The target is a DUF4143 domain-containing protein from Chromatiales.

Target sequence: MSSTRCSCGTCRVSTASEIFQELNSLFATLAYNTAQEVEVGQLSQNSGVVANTLTRYLEYLEAAFLIKRIRRVDESARQFKRTRGFKVYLTNPSMRAALYGPVTGDHEAVGALAETAIYAQWIHATSFIERLYFARWKKGLEVDVVGLDIGQRKADWVVEVKWTDRFFERPRDLKGVLAFARRNSLSRAPLVTTRTKTGVLDVDGIELQFAPTSLHCYTIGRNVLDRVR

Starting minibinder sequence: MEKIEEFFVKFKGKYFVLALQKKDENNFFLFIPYDNFGVLNIKKVKLSKKEYEELKSALKKSKKVSDKELIEYGFDDLL

Folding the sequences together gives this model.
């Protein structure tokens, strides 16, 4: 209930117009950078908006179904007691194009948009999406999607999102996925999305499943609609 | 090295992109992507050489492979 405002002449009272402008500016920034890891402290420093206010804005954007925040786990799927960084995804990748124009298939943002499209398939399933994380534990070692078990104590499955067939041809280059699979007893083989290729490959005793991003979105999207109805 | 070829098929009104693999002279596989509780998974079915050649031939001829035939190769209602 307490007011966060000060009347001492050095504090500012934000008007409804100023709040709306700050909220829109934040959303535009997050939309451009969909799938990027961010920290509230850095957002605060860059925008001049205090961290508690930014945290509230992020809550508003999530409640409006404009974004989803995904928390981080380490290489052993351990959660952090204090949230330092999280990824922010648009709930629909088309919102980025609406604000900034479309991207070509060769654009560096395509990977982030593919990742955003994968997450968009799950946003309506509240209990499911609350068990989703990303893993990052070392420079260059990351897994895009980690699903924890119901108890949220161990990694159950992973998806690595790629917009290329290169890793189907050179699967040893999937260093993050392979390292994570070695350290965790996953219940199913890691899935790696591709541009066009479907298959299963073994890399040093680790089975990897490959399928196009579009096929993943199609297959999951149909069944999600069936289950909701 | 191994050879992997991909095909579109329709099974019970759903389209799949299946993959046929010749891993070596004695090992042949069919890969069928499906939804496994919100996450895509791939069913791996071991084929005999005869099954591999027959399915590959049917798919390459643009022949419509029936639901009944696909069930014999391991398609089921859970896919």
């Amino acid at each position: 209930m307490s007011s966060t405002r000060c009347s001492c002449g050095t504090c500012r009272v934000s008007t409804a117009s100023e709040i709306f402008q700050e909220l829109n500016s934040l959303f535009a920034t997050l939309a451009y950078n969909t799938a990027q890891e961010v920290e509230v402290g850095q957002l605060s420093q860059n925008s001049g908006v205090v961290a508690n206010t930014l945290t509230r804005y992020l809550e508003y954007l999530e409640a409006a179904f404009l974004i989803k925040r995904i928390r981080r786990v380490d290489e052993s799927a351990r959660q952090f007691k204090r949230t330092r960084g999280f990824k922010v995804y648009l709930t629909n990748p088309s919102m980025r194009a609406a604000l900034y124009g479309p991207v070509t298939g060769d654009h560096e943002a395509v990977g982030a948009l593919a990742e955003t499209a994968i997450y968009a398939q799950w946003i309506h399933a509240t209990s499911f999406i609350e068990r989703l994380y990303f893993a990052r534990w070392k420079k260059g070692l990351e897994v895009d999607v980690v699903g924890l078990d119901i108890g949220q104590r161990k990694a159950d499955w992973v998806v690595e999102v790629k917009w290329t067939d290169r890793f189907f041809e050179r699967p040893r280059d999937l260093k993050g996925v392979l390292a994570f699979a070695r350290r965790n007893s996953l219940s199913r083989a890691p899935l790696v999305t591709t541009r066009t290729k479907t298959g299963v490959l073994d890399v040093d005793g680790i089975e990897l499943q490959f399928a196009p991003t579009s096929l993943h979105c199609y297959t999951i999207g149909r069944n999600v609609l069936d289950r909701v109805r | 090295m191994e050879k992997i070829e991909e095909f579109f098929v329709k099974f019970k009104g759903k389209y799949f992109v299946l993959a046929l693999q010749k891993k070596d002279e004695n090992n042949f596989f069919l890969f069928i992507p499906y939804d496994n509780f919100g996450v895509l998974n791939i069913k791996k079915v071991k084929l005999s050489k005869k099954e591999y050649e027959e399915l590959k031939s049917a798919l390459k001829k643009s022949k419509k492979v029936s639901d009944k035939e696909l069930i014999e190769y391991g398609f089921d209602d859970l896919l």

All structures and effects described here are computed predictions, plausible but untested by experiment.

Does swapping the binder's I to H at position 4, K to R at position 14 and K to H at position 44 raise, lower or preserve binding?

Prediction: It roughly preserves it. H4 lies against target F168, as I4 does. R14 stays near the like-charged target R222 but adds a hydrogen bond to N223 and a salt bridge to D226. H44 trades a salt bridge with target E207 for contact with V200. Gains and losses may cancel, and the starting design remains the parent sequence, on which the next mutant is built.

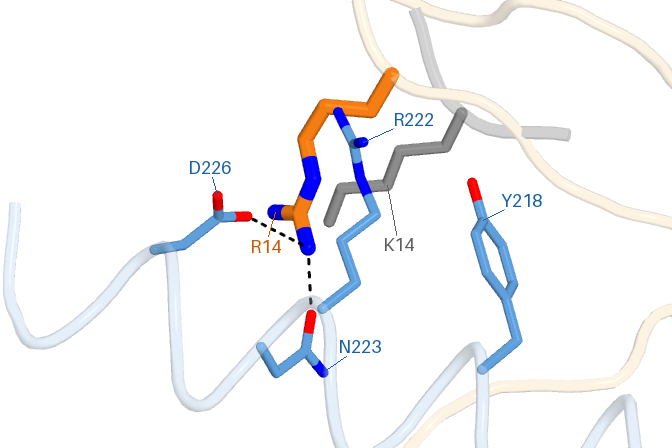
K to R at position 14, with the old side chain gray, the new one orange, and target Y218, R222, N223 and D226 blue. Only one of the repeated predictions is pictured each time, with dashes for its possible hydrogen bonds; the text counts only contacts that most of the models share.

With L to A at position 40, does the binder become less sticky toward the target?

Prediction: Yes, far less sticky. In the parent sequence, L40 on strand 4 nestles among target L191, A211, L215, H216 and T219. The mutant has no reliable bound arrangement, probably because a methyl group cannot fill this largely nonpolar pocket.

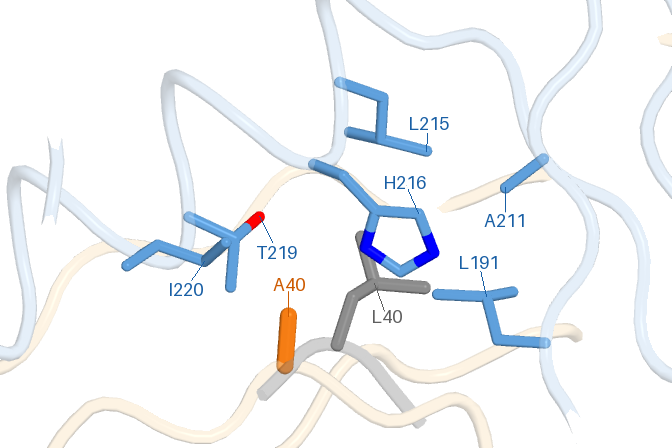
L to A at position 40, among target L191, A211, L215, H216, T219 and I220.

Will L to Q at position 40 let the binder engage the target more strongly?

Prediction: No, much less strongly. Glutamine is closer to leucine in size, yet the binder again cannot be placed with confidence. Burying its polar amide is likely costly, so the pocket seems to need both bulk and hydrophobicity.

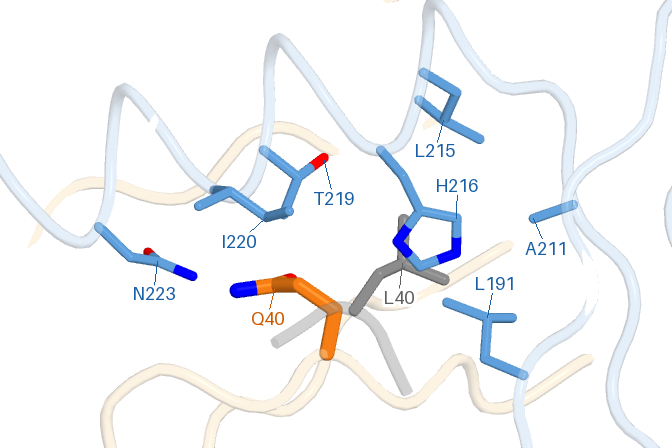
L to Q at position 40, with target residues including L191, L215, H216 and T219.

Is it harmful or helpful to combine E to L at position 2, E to R at position 6 and V to Y at position 17?

Prediction: Very harmful, apparently. In the parent sequence, E2 only grazes target L201, E6 on strand 1 hydrogen-bonds to the backbone of target T198, and V17 on strand 2 rests on target L215. No convincing complex emerges for the mutant. Tyrosine may crowd L215, but the three swaps cannot be judged separately.

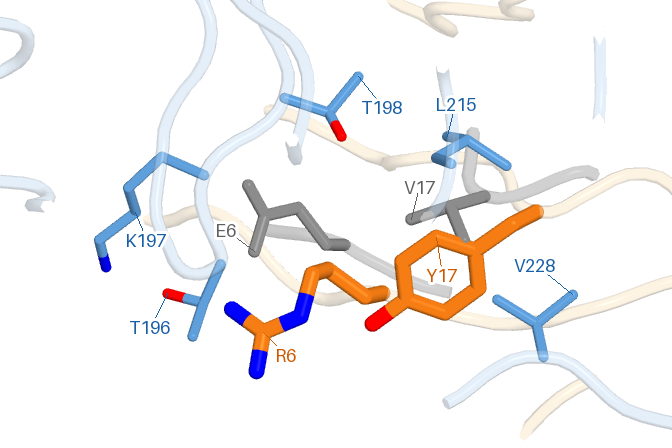
E to R at position 6 and V to Y at position 17, with target T196, K197, T198, L215 and V228.

Up, down or flat: binding after V to N at position 39?

Prediction: Sharply down. V39, on the binder's strand 4, leans on target W157, and with asparagine there the docking becomes uncertain. A polar amide is presumably a poor substitute for valine's methyl groups against that aromatic ring.

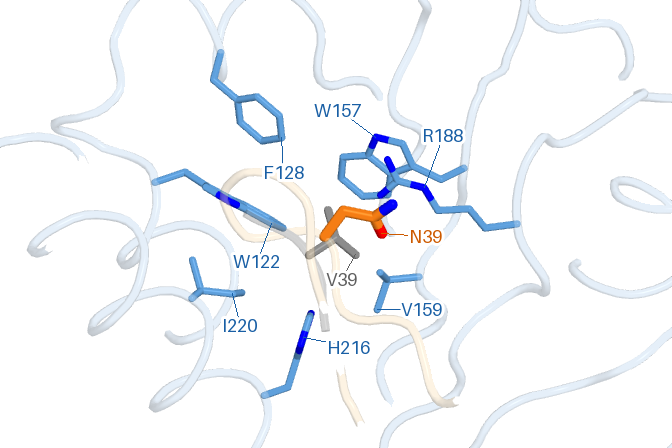
V to N at position 39, with target residues including W122, W157 and R188.

Does I to Q at position 42 raise, lower or preserve binding to the target?

Prediction: It lowers it greatly. I42, also on strand 4, contacts target V200 and Q209, and its backbone hydrogen-bonds to Q209. Glutamine could in principle keep that bond, yet the mutant finds no dependable fit. This suggests that the hydrophobic, strand-favoring side chain matters.

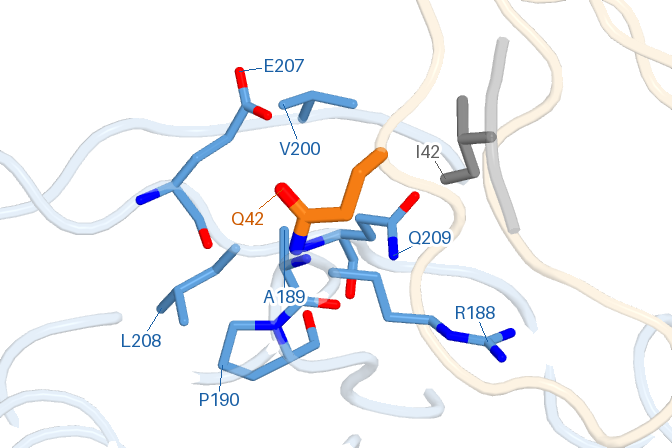
I to Q at position 42, laid onto the earlier design's pose, with target residues including V200 and Q209.

With P to L at position 33, does the binder become less sticky toward the target?

Prediction: No, it becomes far stickier. Both side chains, on strand 3, touch target L215, but the surroundings change. Binder E6 and F8 now reach L215 too, and F8 meets target Y218. Binder K14 no longer sits near the like-charged target R222, while I4 leaves target F168 and E6 loses its bond to target T198. Replacing proline may regularize the strand and seat the sheet better against the target helix. This mutant becomes the parent sequence.

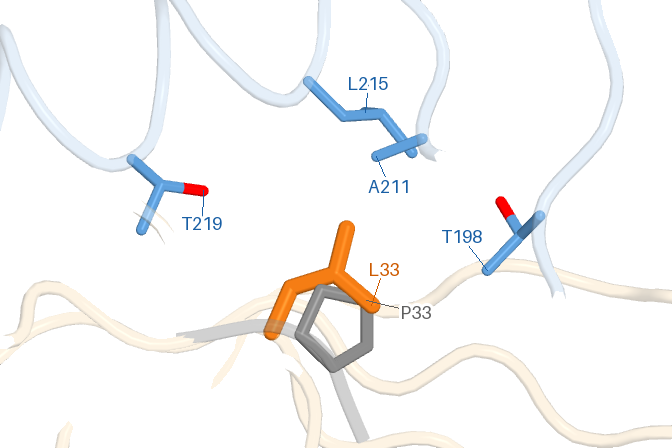
P to L at position 33, beside target T198, A211, L215 and T219.

Is the combination of F to H at position 31, G to W at position 38 and N to W at position 41 harmful or helpful?

Prediction: Severely harmful, it seems. In the parent sequence, F31 on strand 3 covers target T198, G199 and V200, loop residue G38 hydrogen-bonds through its backbone to target W122, and N41 only skims the surface. How the mutant would dock is unclear. A more polar ring at 31 or crowding by either tryptophan could be responsible.

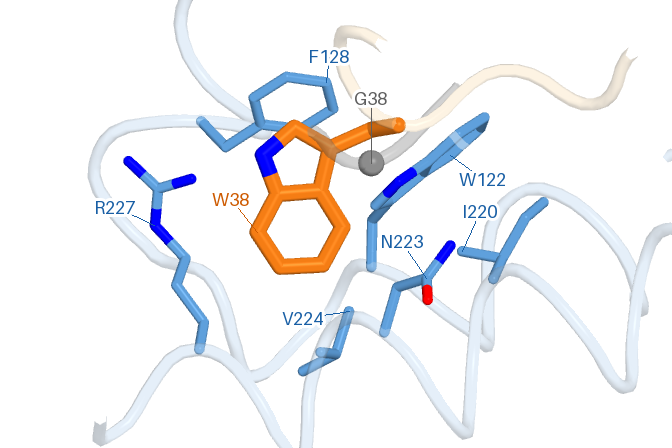
G to W at position 38, with target residues including W122, F128 and V224.

Will N to H at position 36, G to V at position 38 and I to L at position 42 let the binder engage the target more strongly?

Prediction: No, less strongly. H36 hydrogen-bonds to target R188, and V38 keeps the backbone bond to target W122 while adding contact with F128 and V224. L42 holds on to target Q209 but loses V200, and binder D35 slips off target I220. These losses, or strain from replacing a flexible glycine, may outweigh the added contacts.

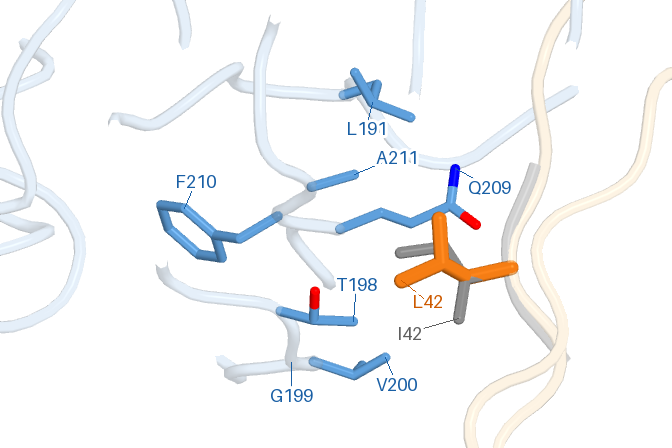
I to L at position 42, with target residues including L191, V200 and Q209.

Up, down or flat: binding after G to P at position 13, F to L at position 31 and D to N at position 35?

Prediction: Far down. N35, on strand 3, still touches target I220 and N223 but lacks aspartate's salt bridge to R227. L31 reaches only G199 of the target patch that phenylalanine covers, and loop residue P13 makes no lasting contact. Lost charge pairing, reduced coverage and a stiffer loop are all plausible causes.

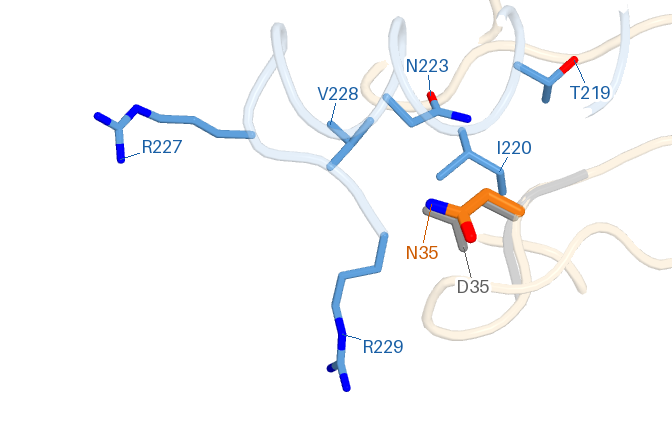
D to N at position 35, with target residues including I220, N223, R227 and R229.

Does Y to R at position 15 raise, lower or preserve binding to the target?

Prediction: It lowers it steeply. Y15, on the binder's strand 2, lies along target R222, N223 and D226 and hydrogen-bonds to R222. Arginine keeps a backbone bond to N223 and touches Y218 and R222, but loses the bond to R222 and brings a positive charge beside it. Repulsion probably compounds the loss of the ring.

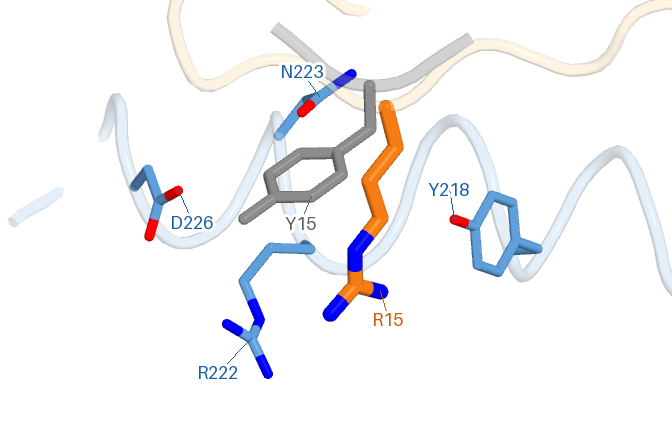
Y to R at position 15, beside target Y218, R222, N223 and D226.

With V to L at position 17, does the binder become less sticky toward the target?

Prediction: Yes, less sticky. V17 touches target L215 and Y218, whereas leucine keeps only L215. Binder L33 also shifts from target L215 to T198, and new hydrogen bonds elsewhere do not appear to compensate. Compact valine seems to fit this cluster better than a longer side chain.

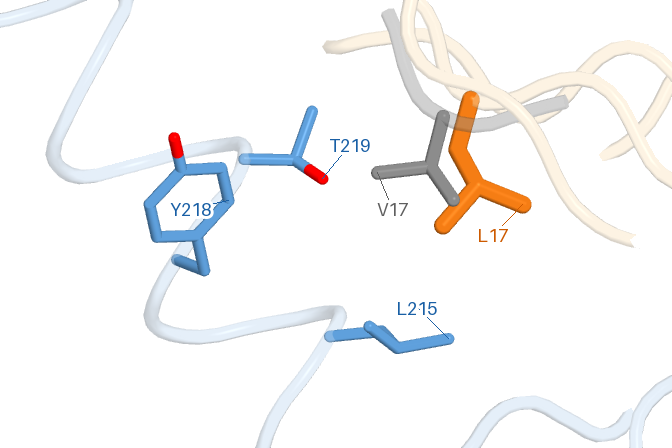
V to L at position 17, beside target L215, Y218 and T219.

Will G to K at position 13 let the binder engage the target more strongly?

Prediction: No, about as strongly. Either residue in this binder loop merely brushes target D226. Lysine forms no salt bridge with it, suggesting that a nearby opposite charge is not enough. The swap is not kept.

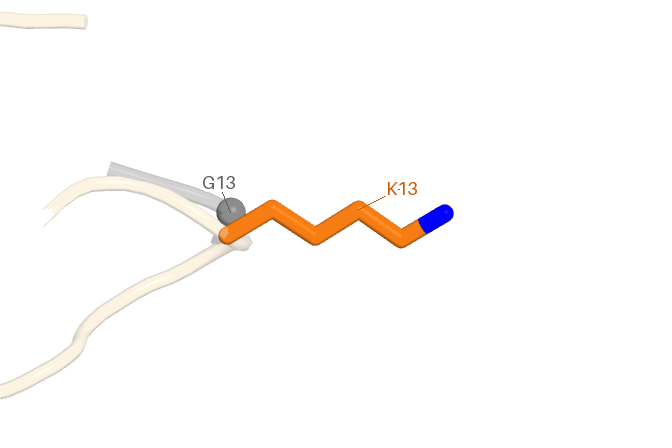
G to K at position 13, with no target residue close enough to draw.

Is N to D at position 36 harmful or helpful?

Prediction: Neither, apparently. This strand 3 residue exchanges a backbone hydrogen bond to target R188 for a salt bridge with it. Binder Y15 gains contact with target Y218, while binder I42 and K44 lose target V200. The trade looks about even, and the parent sequence stays as it is.

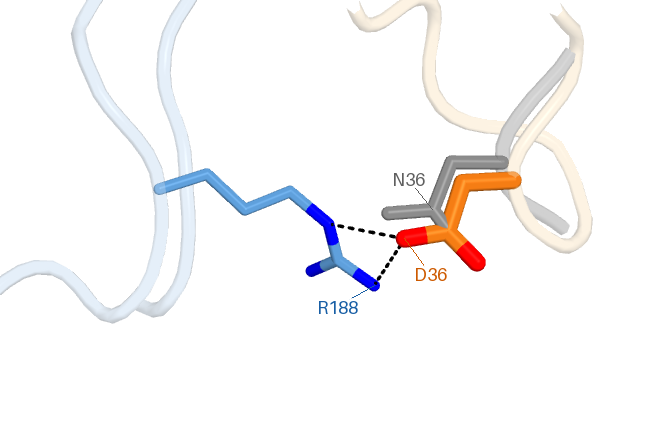
N to D at position 36, beside target R188.

Up, down or flat: binding after F to Q at position 31, F to R at position 37 and N to Y at position 41?

Prediction: Down, by a lot. Q31 hardly reaches target T198, G199 and V200, R37 remains peripheral, and Y41 gains contact with target R188 and Q209. Every mutant that replaces F31 fares much worse, which points to its ring, although each carries other swaps too.

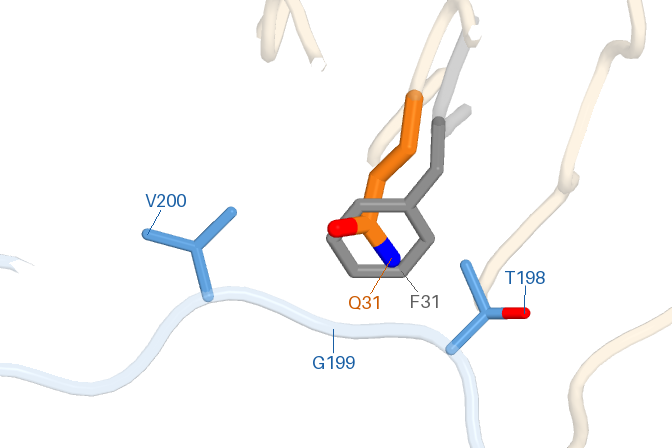
F to Q at position 31, beside target T198, G199 and V200.

Does combining A to E at position 19, F to G at position 37 and E to R at position 72 raise, lower or preserve binding?

Prediction: It raises it. E19, on strand 2, keeps alanine's contact with target T198 and adds a hydrogen bond, while binder Q21 gains a bond to the T198 backbone. G37 makes only glancing contact from its loop, and R72 on helix 2 has no steady target partner. Binder F31 and I42 lose target V200, and binder E6 leaves target L215. The new bonds may explain the gain, but no swap is tested alone. All three are carried forward.

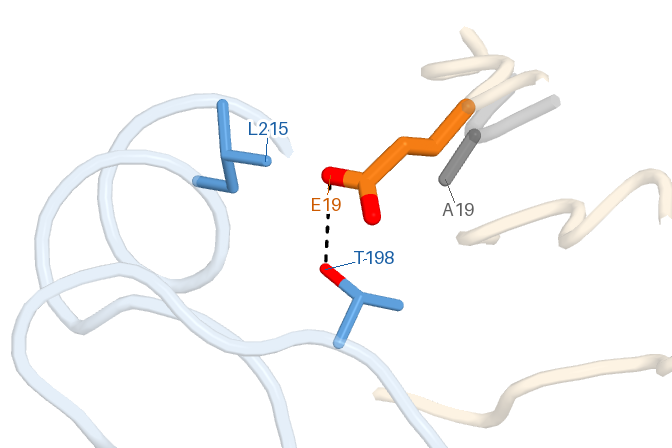
A to E at position 19, beside target T198 and L215.

The best design combines P to L at position 33, A to E at position 19, F to G at position 37 and E to R at position 72. It is predicted to bind far better than the start, with a confidently modelled interface.

Final sequence: MEKIEEFFVKFKGKYFVLELQKKDENNFFLFILYDNGGVLNIKKVKLSKKEYEELKSALKKSKKVSDKELIRYGFDDLL

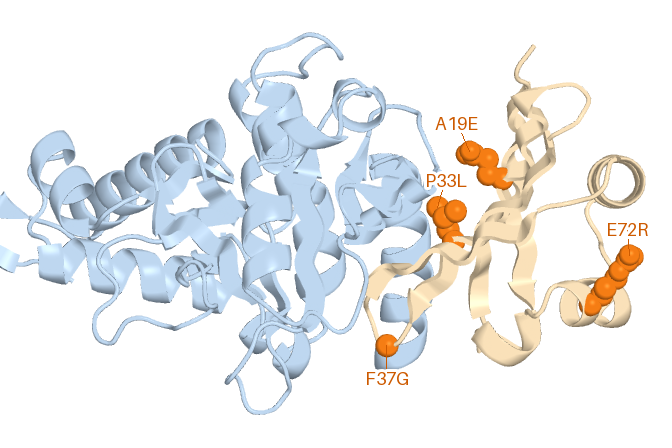
The whole final complex, with the target pale blue, the binder pale orange and side chains that differ from the start as orange spheres.

Against this target, the predictions favor a binder sheet with closely fitted hydrophobic side chains. On strand 4, that means leucine at 40 in the target pocket of L191, H216, T219 and I220, valine at 39 against target W157, and isoleucine at 42 beside target Q209. Around target L215 and Y218, they favor a cluster of binder F8, a compact valine at 17, and leucine rather than proline at 33. Phenylalanine at 31 over target T198 and G199, and glycine at 38 by target W122, also appear preferred, though only combined swaps support this.

The favored polar contacts include binder Y15 along target R222 and N223 and, less certainly, binder D35 paired with target R227 and binder E19 and Q21 bonded to target T198. Lysine at 13 and aspartate at 36 are tolerated without predicted gain. The predictions argue against shrinking residue 40, putting polar amides at 39, 40 or 42, enlarging residue 17, or replacing the ring at 15 with a positive charge.